# Shaping a nanobody against cyanophage gp18

The nanobody covers a mixed surface on its target, the cyanophage baseplate Pam3 plug gp18 domain-containing protein: the N-terminal segment, a patch of strands with neighboring loops, and a helix near the C-terminus. The structures here are computed, so every effect on binding is a prediction rather than a measurement.

Target sequence: MAYNITVPDDENSVQTVTLGGTTFRLGLKYKARTQRWYLSLYDNDDNPLLTEKKLVDGQSITGLWDIEGMFGEIFCERSYGTDIYPSRDTLGIDKPFNLVYYTAEEMSWILRL

Starting nanobody: AVQLQASGGGFVQPGGSLRLSCAASGFTINDYAMGWFRQAPGKEREFVSAILVNNNLKYYADSVKGRFTISRDNSKNTVYLQMNSLRAEDTATYYCAAGPGPGPRREEIYRYWGQGTQVTVSS

A model of the two together, with the target as the first chain:
């Protein structure tokens, strides 16, 4: 099932998440200089899998890369408004921009040929 | 066979309210993005609202945010669109749709579509 990833009220955080049965460490950083949010992903040994990908409305953060153990995809999705980037205060549960993980089964609808 | 049946349209005066229903059969709405789109004569179909039913995330076009509310009733396998403060520009055929979820504001992700229900807002 699609899963909302919690966004801590910090400009820099790391959390452990289980996505599709695989555990990752997920970093979120807001860089005030660029006024953008970035996502990083690490395996359980803290090896980097994805480094500082900018969050953009409607784009898969993970879908262009073969990430070991990742079977679904993480999206940044805007529920309303017209901005394409989340600001410092607009990313998270109950906010305009959300991080949503979709399982491999959910993604298979799109990839069917 | 999967079917979506939209209903609840009609004629209403500006400022009035309508509630649209989209009843699903052949699948359970819990695992789907359920969306509403509308098309006025001579215009392209546009996004109105969506709900990602499994986590209850709700999406709205800017033109309807604050006036329209999407909701669901799992026991009836049905999604609703409560439309308040209706305006003449809301006049359109409203379609409901179901799809896998990524990018619920984009019509390209929706696989199943209902036949639509007409909403006319006129004095």
């Amino acid at each position: 099932m699609a899963y909302n990833i919690t966004v801590p009220d910090d400009e820099n955080s790391v959390q452990t998440v289980t996505l599709g049965g695989t555990t990752f460490r997920l970093g979120l950083k807001y860089k005030a200089r660029t006024q953008r949010w970035y996502l990083s992903l690490y395996d359980n040994d803290d090896n980097p899998l994805l480094t500082e990908k900018k969050l953009v409305d409607g784009q898969s953060i993970t879908g262009l890369w073969d990430i070991e153990g990742m079977f679904g995809e993480i999206f940044c999705e805007r529920s309303y408004g017209t901005d394409i980037y989340p600001s410092r205060d607009t990313l998270g549960i109950d906010k305009p921009f959300n991080l949503v993980y979709y399982t491999a089964e959910e993604m298979s609808w799109i990839l069917r040929l | 066979a999967v079917q979506l049946q939209a209903s609840g349209g009609g004629f209403v005066q500006p400022g009035g309210s309508l509630r649209l229903s989209c009843a699903a059969s052949g699948f359970t709405i819990n695992d789907y993005a359920m969306g509403w789109f509308r098309q006025a004569p001579g215009k392209e179909r546009e996004f109105v609202s969506a709900i990602l039913v499994n986590n209850n995330l709700k999406y709205y076009a800017d033109s309807v945010k604050g006036r329209f509310t999407i909701s669901r009733d799992n026991s009836k396998n049905t999604v609703y669109l409560q439309m308040n403060s209706l305006r003449a520009e809301d006049t359109a055929t409203y379609y409901c749709a179901a799809g896998p979820g990524p990018g619920p504001r984009r019509e390209e992700i929706y696989r199943y579509w209902g036949q639509g229900t007409q909403v006319t807002v006129s004095s």

Numbering is sequential along each chain, with no antibody scheme. Target residues are always labeled as such; all others belong to the nanobody.

## Y112D

Y112, in CDR3, has no stable contact with the target. Replacing it with aspartate is predicted to destabilize the complex relative to the starting design. The variant cannot be placed reliably on the target, so contacts do not explain the result.

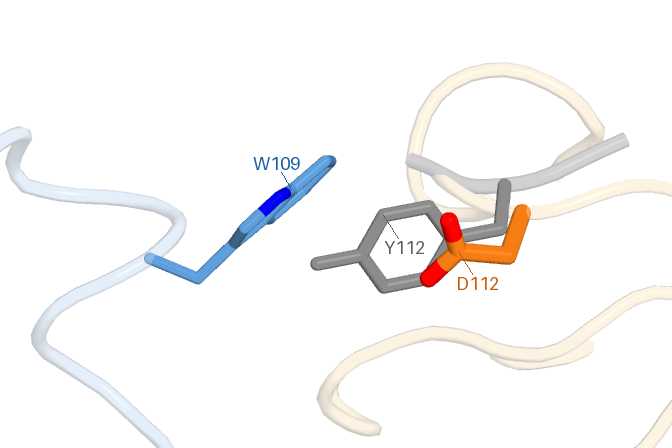
Y112D near target W109, with the old side chain gray, the new one orange and the target blue. In every panel, a dashed line is a polar contact in that particular model; the text follows the consensus of the predictions, so the two can differ.

## G101Y and P102I

In CDR3, the G101 backbone hydrogen-bonds to target Y102, while P102 rests against target F75, Y102, M107 and I110. Mutating them to tyrosine and isoleucine is strongly disfavored by the calculation, and no convincing binding mode emerges. The compact glycine-proline pair may fit this hydrophobic patch in a way bulkier residues cannot.

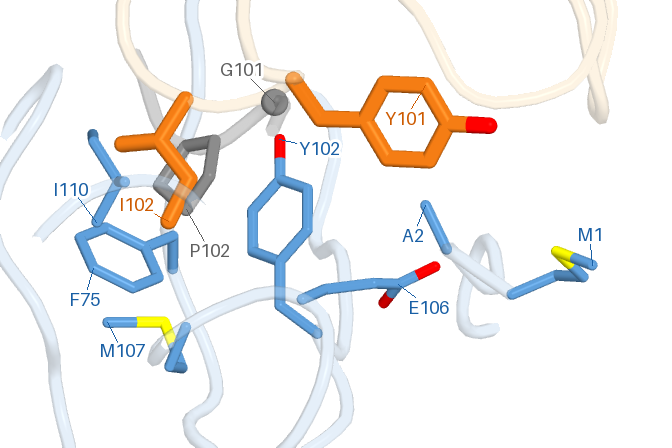
G101Y and P102I with target F75, Y102, M107 and I110.

## Y59V

Y59, in CDR2, hydrogen-bonds to target E77 and lies against target R78 and S79. Valine here is predicted to destabilize the complex greatly. Its placement is uncertain, but valine lacks both the hydroxyl and the reach that these contacts probably require.

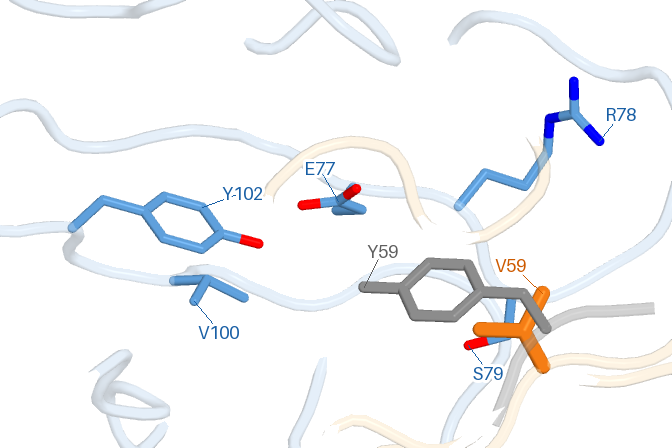
Y59V beside target E77, R78 and S79.

## V53T and N55I

Also in CDR2, V53 makes no lasting contact, and N55 only grazes target A2, Y3, N4 and V100. The calculation strongly favors threonine and isoleucine here, and this variant replaces the start as the best design so far.

I55 packs against target A2, Y3 and N4, while T53 remains unengaged. N54 gains a hydrogen bond to the target A2 backbone, and framework D62 shifts from target G81 to T82. Nonpolar packing on the N-terminal segment is a plausible cause, although the two mutations are not separated.

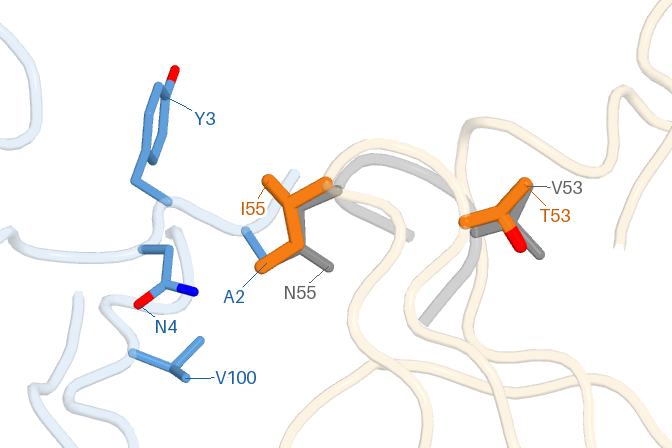
V53T and N55I with target A2, Y3, N4 and V100.

## G99S and G103N

Two CDR3 glycines gain polar side chains: G99, which brushes target W109, and G103, whose backbone hydrogen-bonds to target E77. Predicted stability is essentially unchanged, and neither mutation is kept.

S99 hydrogen-bonds to target W109. N103 retains the backbone bond, adds one to target G58 and touches target F75. Y32 in CDR1 loses its contact with target W109. The new bonds may merely repay the cost of displacing water.

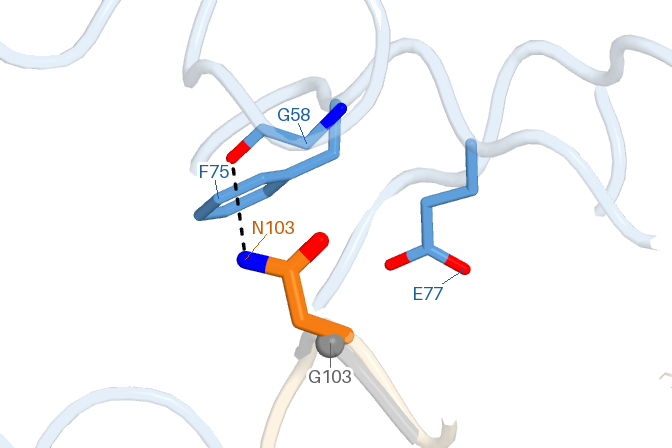
G103N with target G58, F75 and E77.

## P100L

P100, in CDR3, lies against target W109 on the helix. Leucine is predicted to stabilize the complex, and it joins T53 and I55 in the best design so far.

L100 keeps the packing and adds a backbone hydrogen bond to target W109. Nanobody I109 also forms a backbone bond to that tryptophan and meets target I110, while I55 leaves target Y3. Removing proline's ring constraint probably lets the loop settle against the helix.

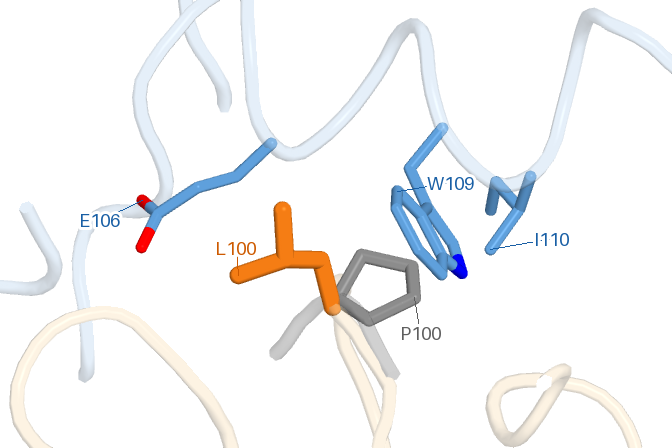
P100L beside target E106, W109 and I110.

## N54V and R111L

N54 in CDR2 touches target M1 and hydrogen-bonds to the target A2 backbone; R111 in CDR3 lies on target W109 and bonds to its backbone. Exchanging them for valine and leucine is heavily disfavored by the calculation.

V54 still touches target M1, and L111 meets target W109 and L113, but both hydrogen bonds disappear. Nonpolar packing apparently cannot replace them, though either mutation could dominate the loss.

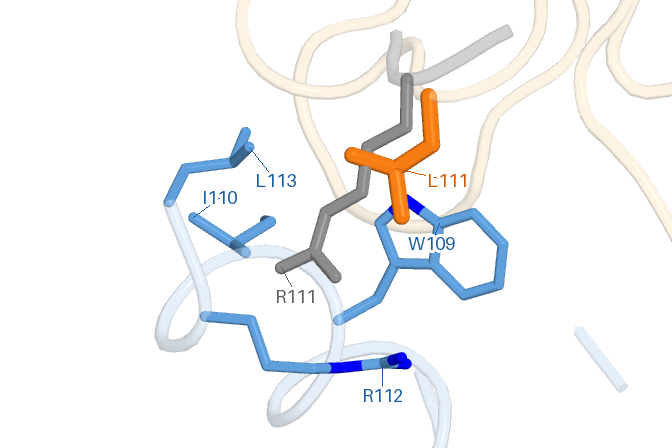
R111L with target W109, I110, R112 and L113.

## Y59W and G99L

Tryptophan replaces Y59, the partner of target E77, and leucine replaces G99 at the edge of target W109. Together they are predicted to destabilize the complex severely.

W59 packs against target E77 and S79 but now hydrogen-bonds to the target R78 backbone. L99 finds no consistent partner. The lost glutamate bond, crowding within CDR3, or both may be responsible.

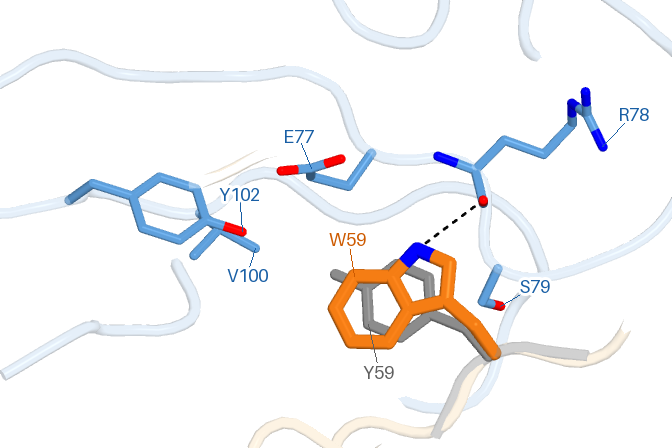
Y59W near target E77, R78 and S79.

## G99N

G99, in faint contact with target W109, now changes alone to asparagine. The calculation disfavors this variant. N99 hydrogen-bonds to the tryptophan, but Y32 loses its packing there and L100 its backbone bond. A side chain this large may disturb its neighbors more than its own bond is worth.

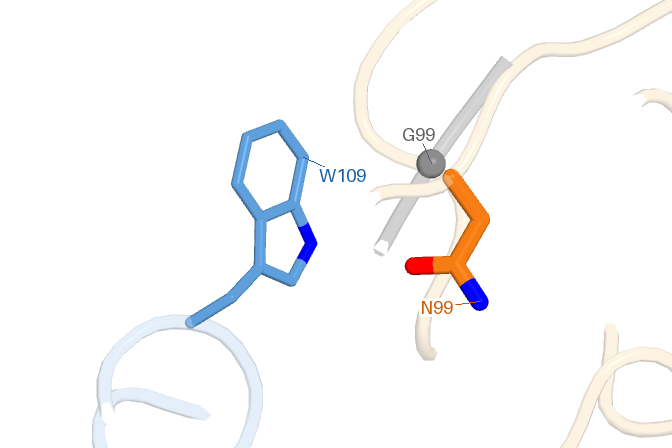
G99N beside target W109.

## P102F and R106S

Phenylalanine replaces P102 on target F75, Y102, M107 and I110, and serine replaces R106, a CDR3 residue skimming target G58. The pair is predicted to destabilize the complex substantially.

F102 touches the same residues as proline, and S106 has no regular contact. The contacts leave the loss unexplained, but proline's small size and rigid backbone may matter.

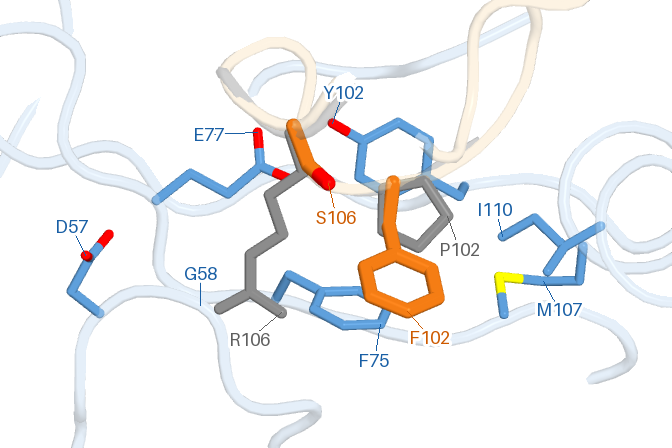
P102F and R106S with target G58, F75, Y102, M107 and I110.

## P104Y

P104, in CDR3, makes only glancing contact with target E77 and Y102. Tyrosine in its place is strongly disfavored by the calculation. Y104 gains a hydrogen bond to the target R78 backbone, while D62 shifts and L100 loses its bond to target W109. This proline probably contributes by shaping the loop.

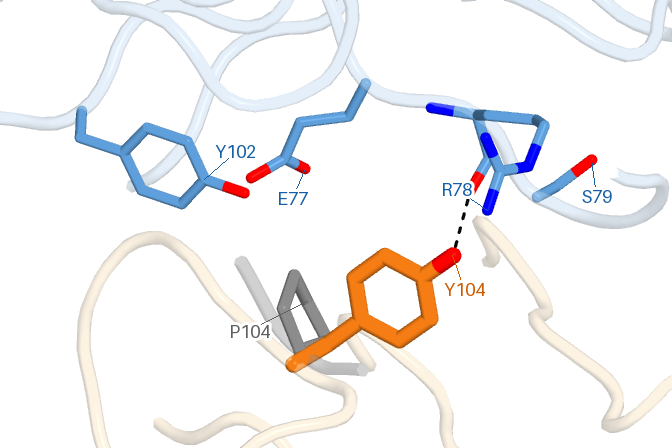
P104Y with target E77, R78, S79 and Y102.

## I55L

I55 rests on target A2 and N4. Its isomer leucine leaves predicted stability about the same, so isoleucine stays. L55 touches both residues and target Y3 as well, suggesting that this site accepts either aliphatic shape.

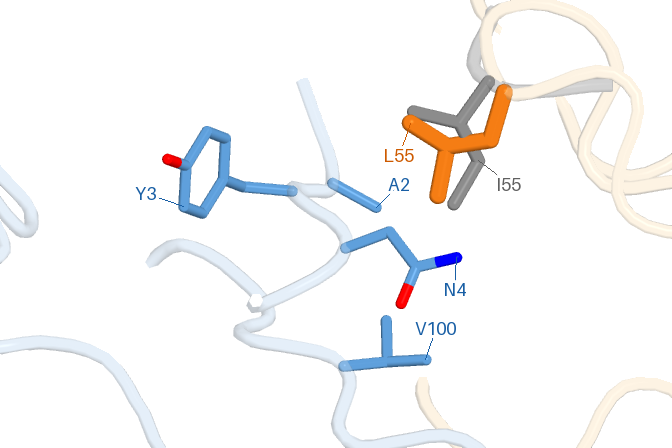
I55L against target A2, Y3, N4 and V100.

## N54S and L57W

In CDR2, serine replaces N54, which engages target M1 and A2, and tryptophan replaces L57, which touches target N98. This combination is predicted to destabilize the complex markedly.

W57 reaches target S79 as well as N98. S54 keeps its contact with target M1 but makes no bond to target A2, and I55 slips off that alanine too. Serine may be too short, although tryptophan's bulk could also contribute.

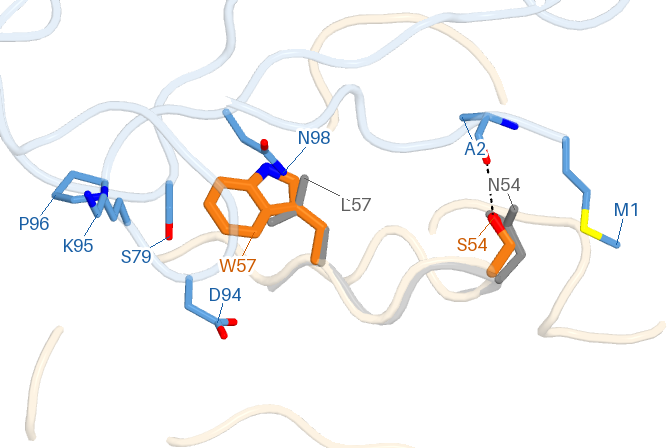
N54S and L57W with target M1, A2, S79 and N98.

## G101H

In the best design so far, G101 lightly touches target Y102 and E106. The calculation disfavors histidine here by a wide margin. H101 engages them no more closely, and nanobody I109 loses its contacts with target W109 and I110. The loop likely depends on glycine's size or backbone freedom.

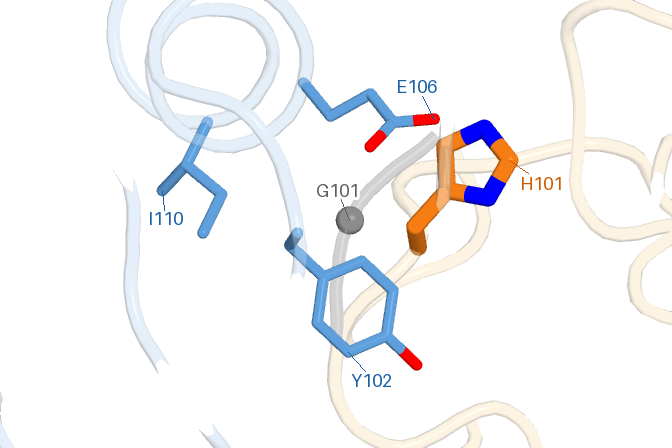
G101H near target Y102, E106 and I110.

## L100Q

L100 packs against target W109 and forms a backbone hydrogen bond to it. Glutamine is neither favored nor disfavored by the calculation, and leucine is retained. Q100 lacks the bond but packs against target E106 and W109. The earlier gain may therefore owe more to replacing proline than to leucine itself or that particular bond.

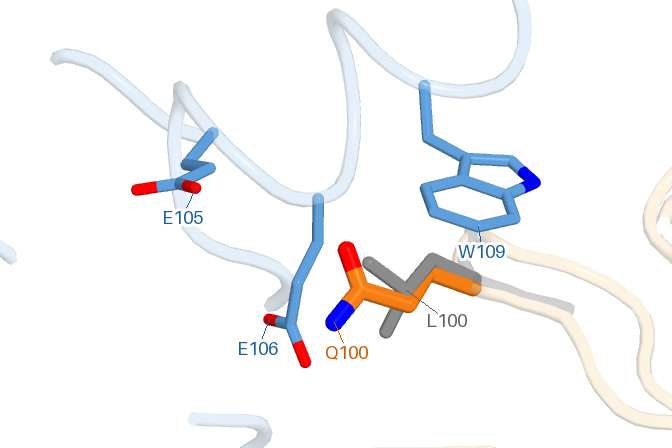
L100Q beside target E105, E106 and W109.

## R106S

R106, which grazes target G58, now becomes serine on its own. Predicted stability holds level, and the mutation is not carried forward. S106 makes no persistent contact, so the arginine seems dispensable. This points to P102F as the main liability in the earlier pair.

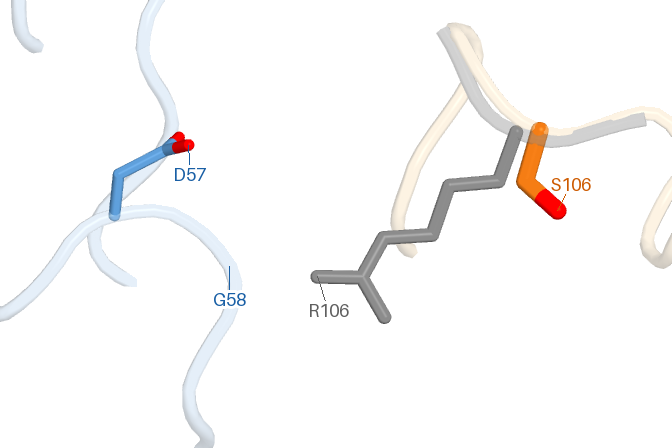
R106S near target D57 and G58.

## I55E

Glutamate introduces a charge where I55 lies on target A2 and N4. The mutation is predicted to destabilize the complex. E55 has no stable partner, although T53 and L57 pick up N-terminal contacts, and R105 loses its salt bridge to target D57. The carboxylate probably prefers water to a surface that suits isoleucine and leucine.

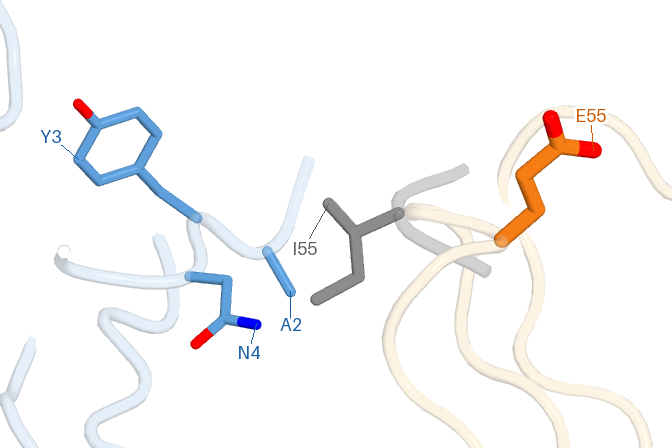
I55E with target A2, Y3 and N4.

## G101N and R105P

G101 skims target Y102 and E106. R105, also in CDR3, forms a salt bridge with target D57 and hydrogen-bonds to the backbone of target R78, despite their like charges. Asparagine and proline at these positions are strongly disfavored by the calculation.

No dependable bound arrangement is found. Proline cannot supply arginine's polar interactions, and either mutation could distort the loop.

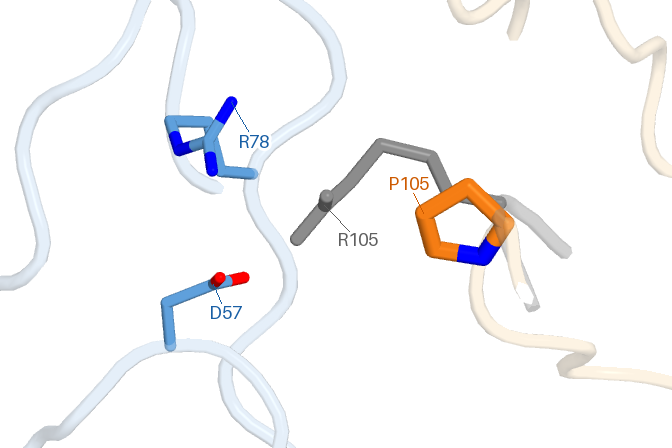
R105P, overlaid on the earlier design's pose, with target D57 and R78.

## Y32W and G101Y

Tryptophan replaces Y32, which rests on target W109, and tyrosine replaces G101, near target Y102 and E106. The variant is predicted to destabilize the complex greatly.

W32 preserves the packing and Y101 reaches target I110, but L100 and I109 lose their backbone bonds to target W109. The resemblance to G101H suggests that losing glycine is again costly; the share of Y32W is unknown.

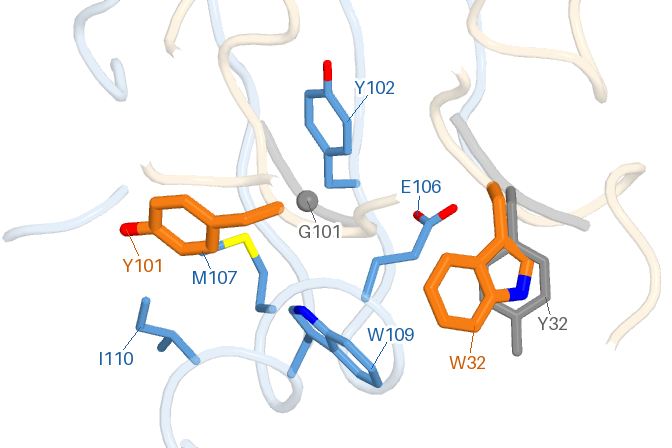
Y32W and G101Y with target Y102, E106, W109 and I110.

## The design with V53T, N55I and P100L

The best design overall carries these three mutations and is strongly favored over the start by the calculation.

Its sequence: AVQLQASGGGFVQPGGSLRLSCAASGFTINDYAMGWFRQAPGKEREFVSAILTNINLKYYADSVKGRFTISRDNSKNTVYLQMNSLRAEDTATYYCAAGLGPGPRREEIYRYWGQGTQVTVSS

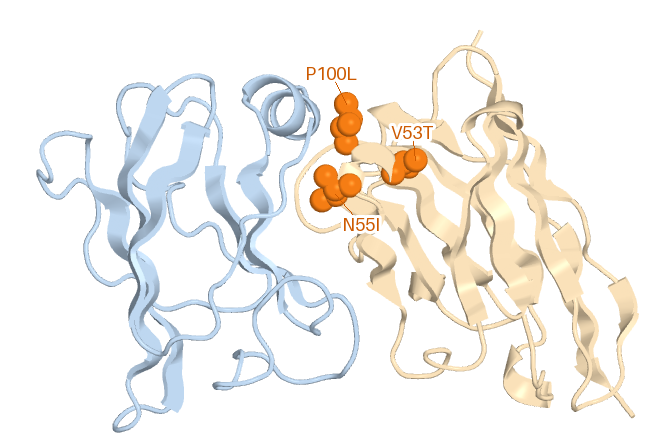
The whole complex, with the target pale blue, the nanobody pale orange and the side chains of T53, I55 and L100 as orange spheres.

## What this target wants from a binder

Along the target's N-terminal segment, the predictions favor isoleucine or leucine at position 55, modeled alongside T53, with N54 bonding to the target A2 backbone. Around target E77 to S79, they favor keeping the ring and hydroxyl of Y59, supported by backbone bonds from Y60 and G103. Nearby, R105 supplies a positive partner for target D57.

On the hydrophobic patch and helix, the preferred CDR3 keeps G101, P102 and P104 but has leucine or glutamine at position 100. Target W109 is a hub, engaged by Y32, L100, I109, R111 and Y112. The preferences for N54, R105 and R111 are less certain, because they rest on paired mutations.

The predictions argue against negative charge at positions 55 and 112, asparagine at 99, and bulky side chains at 101, 102 and 104. An added contact appears to be worth little if it disturbs the loop that positions the others.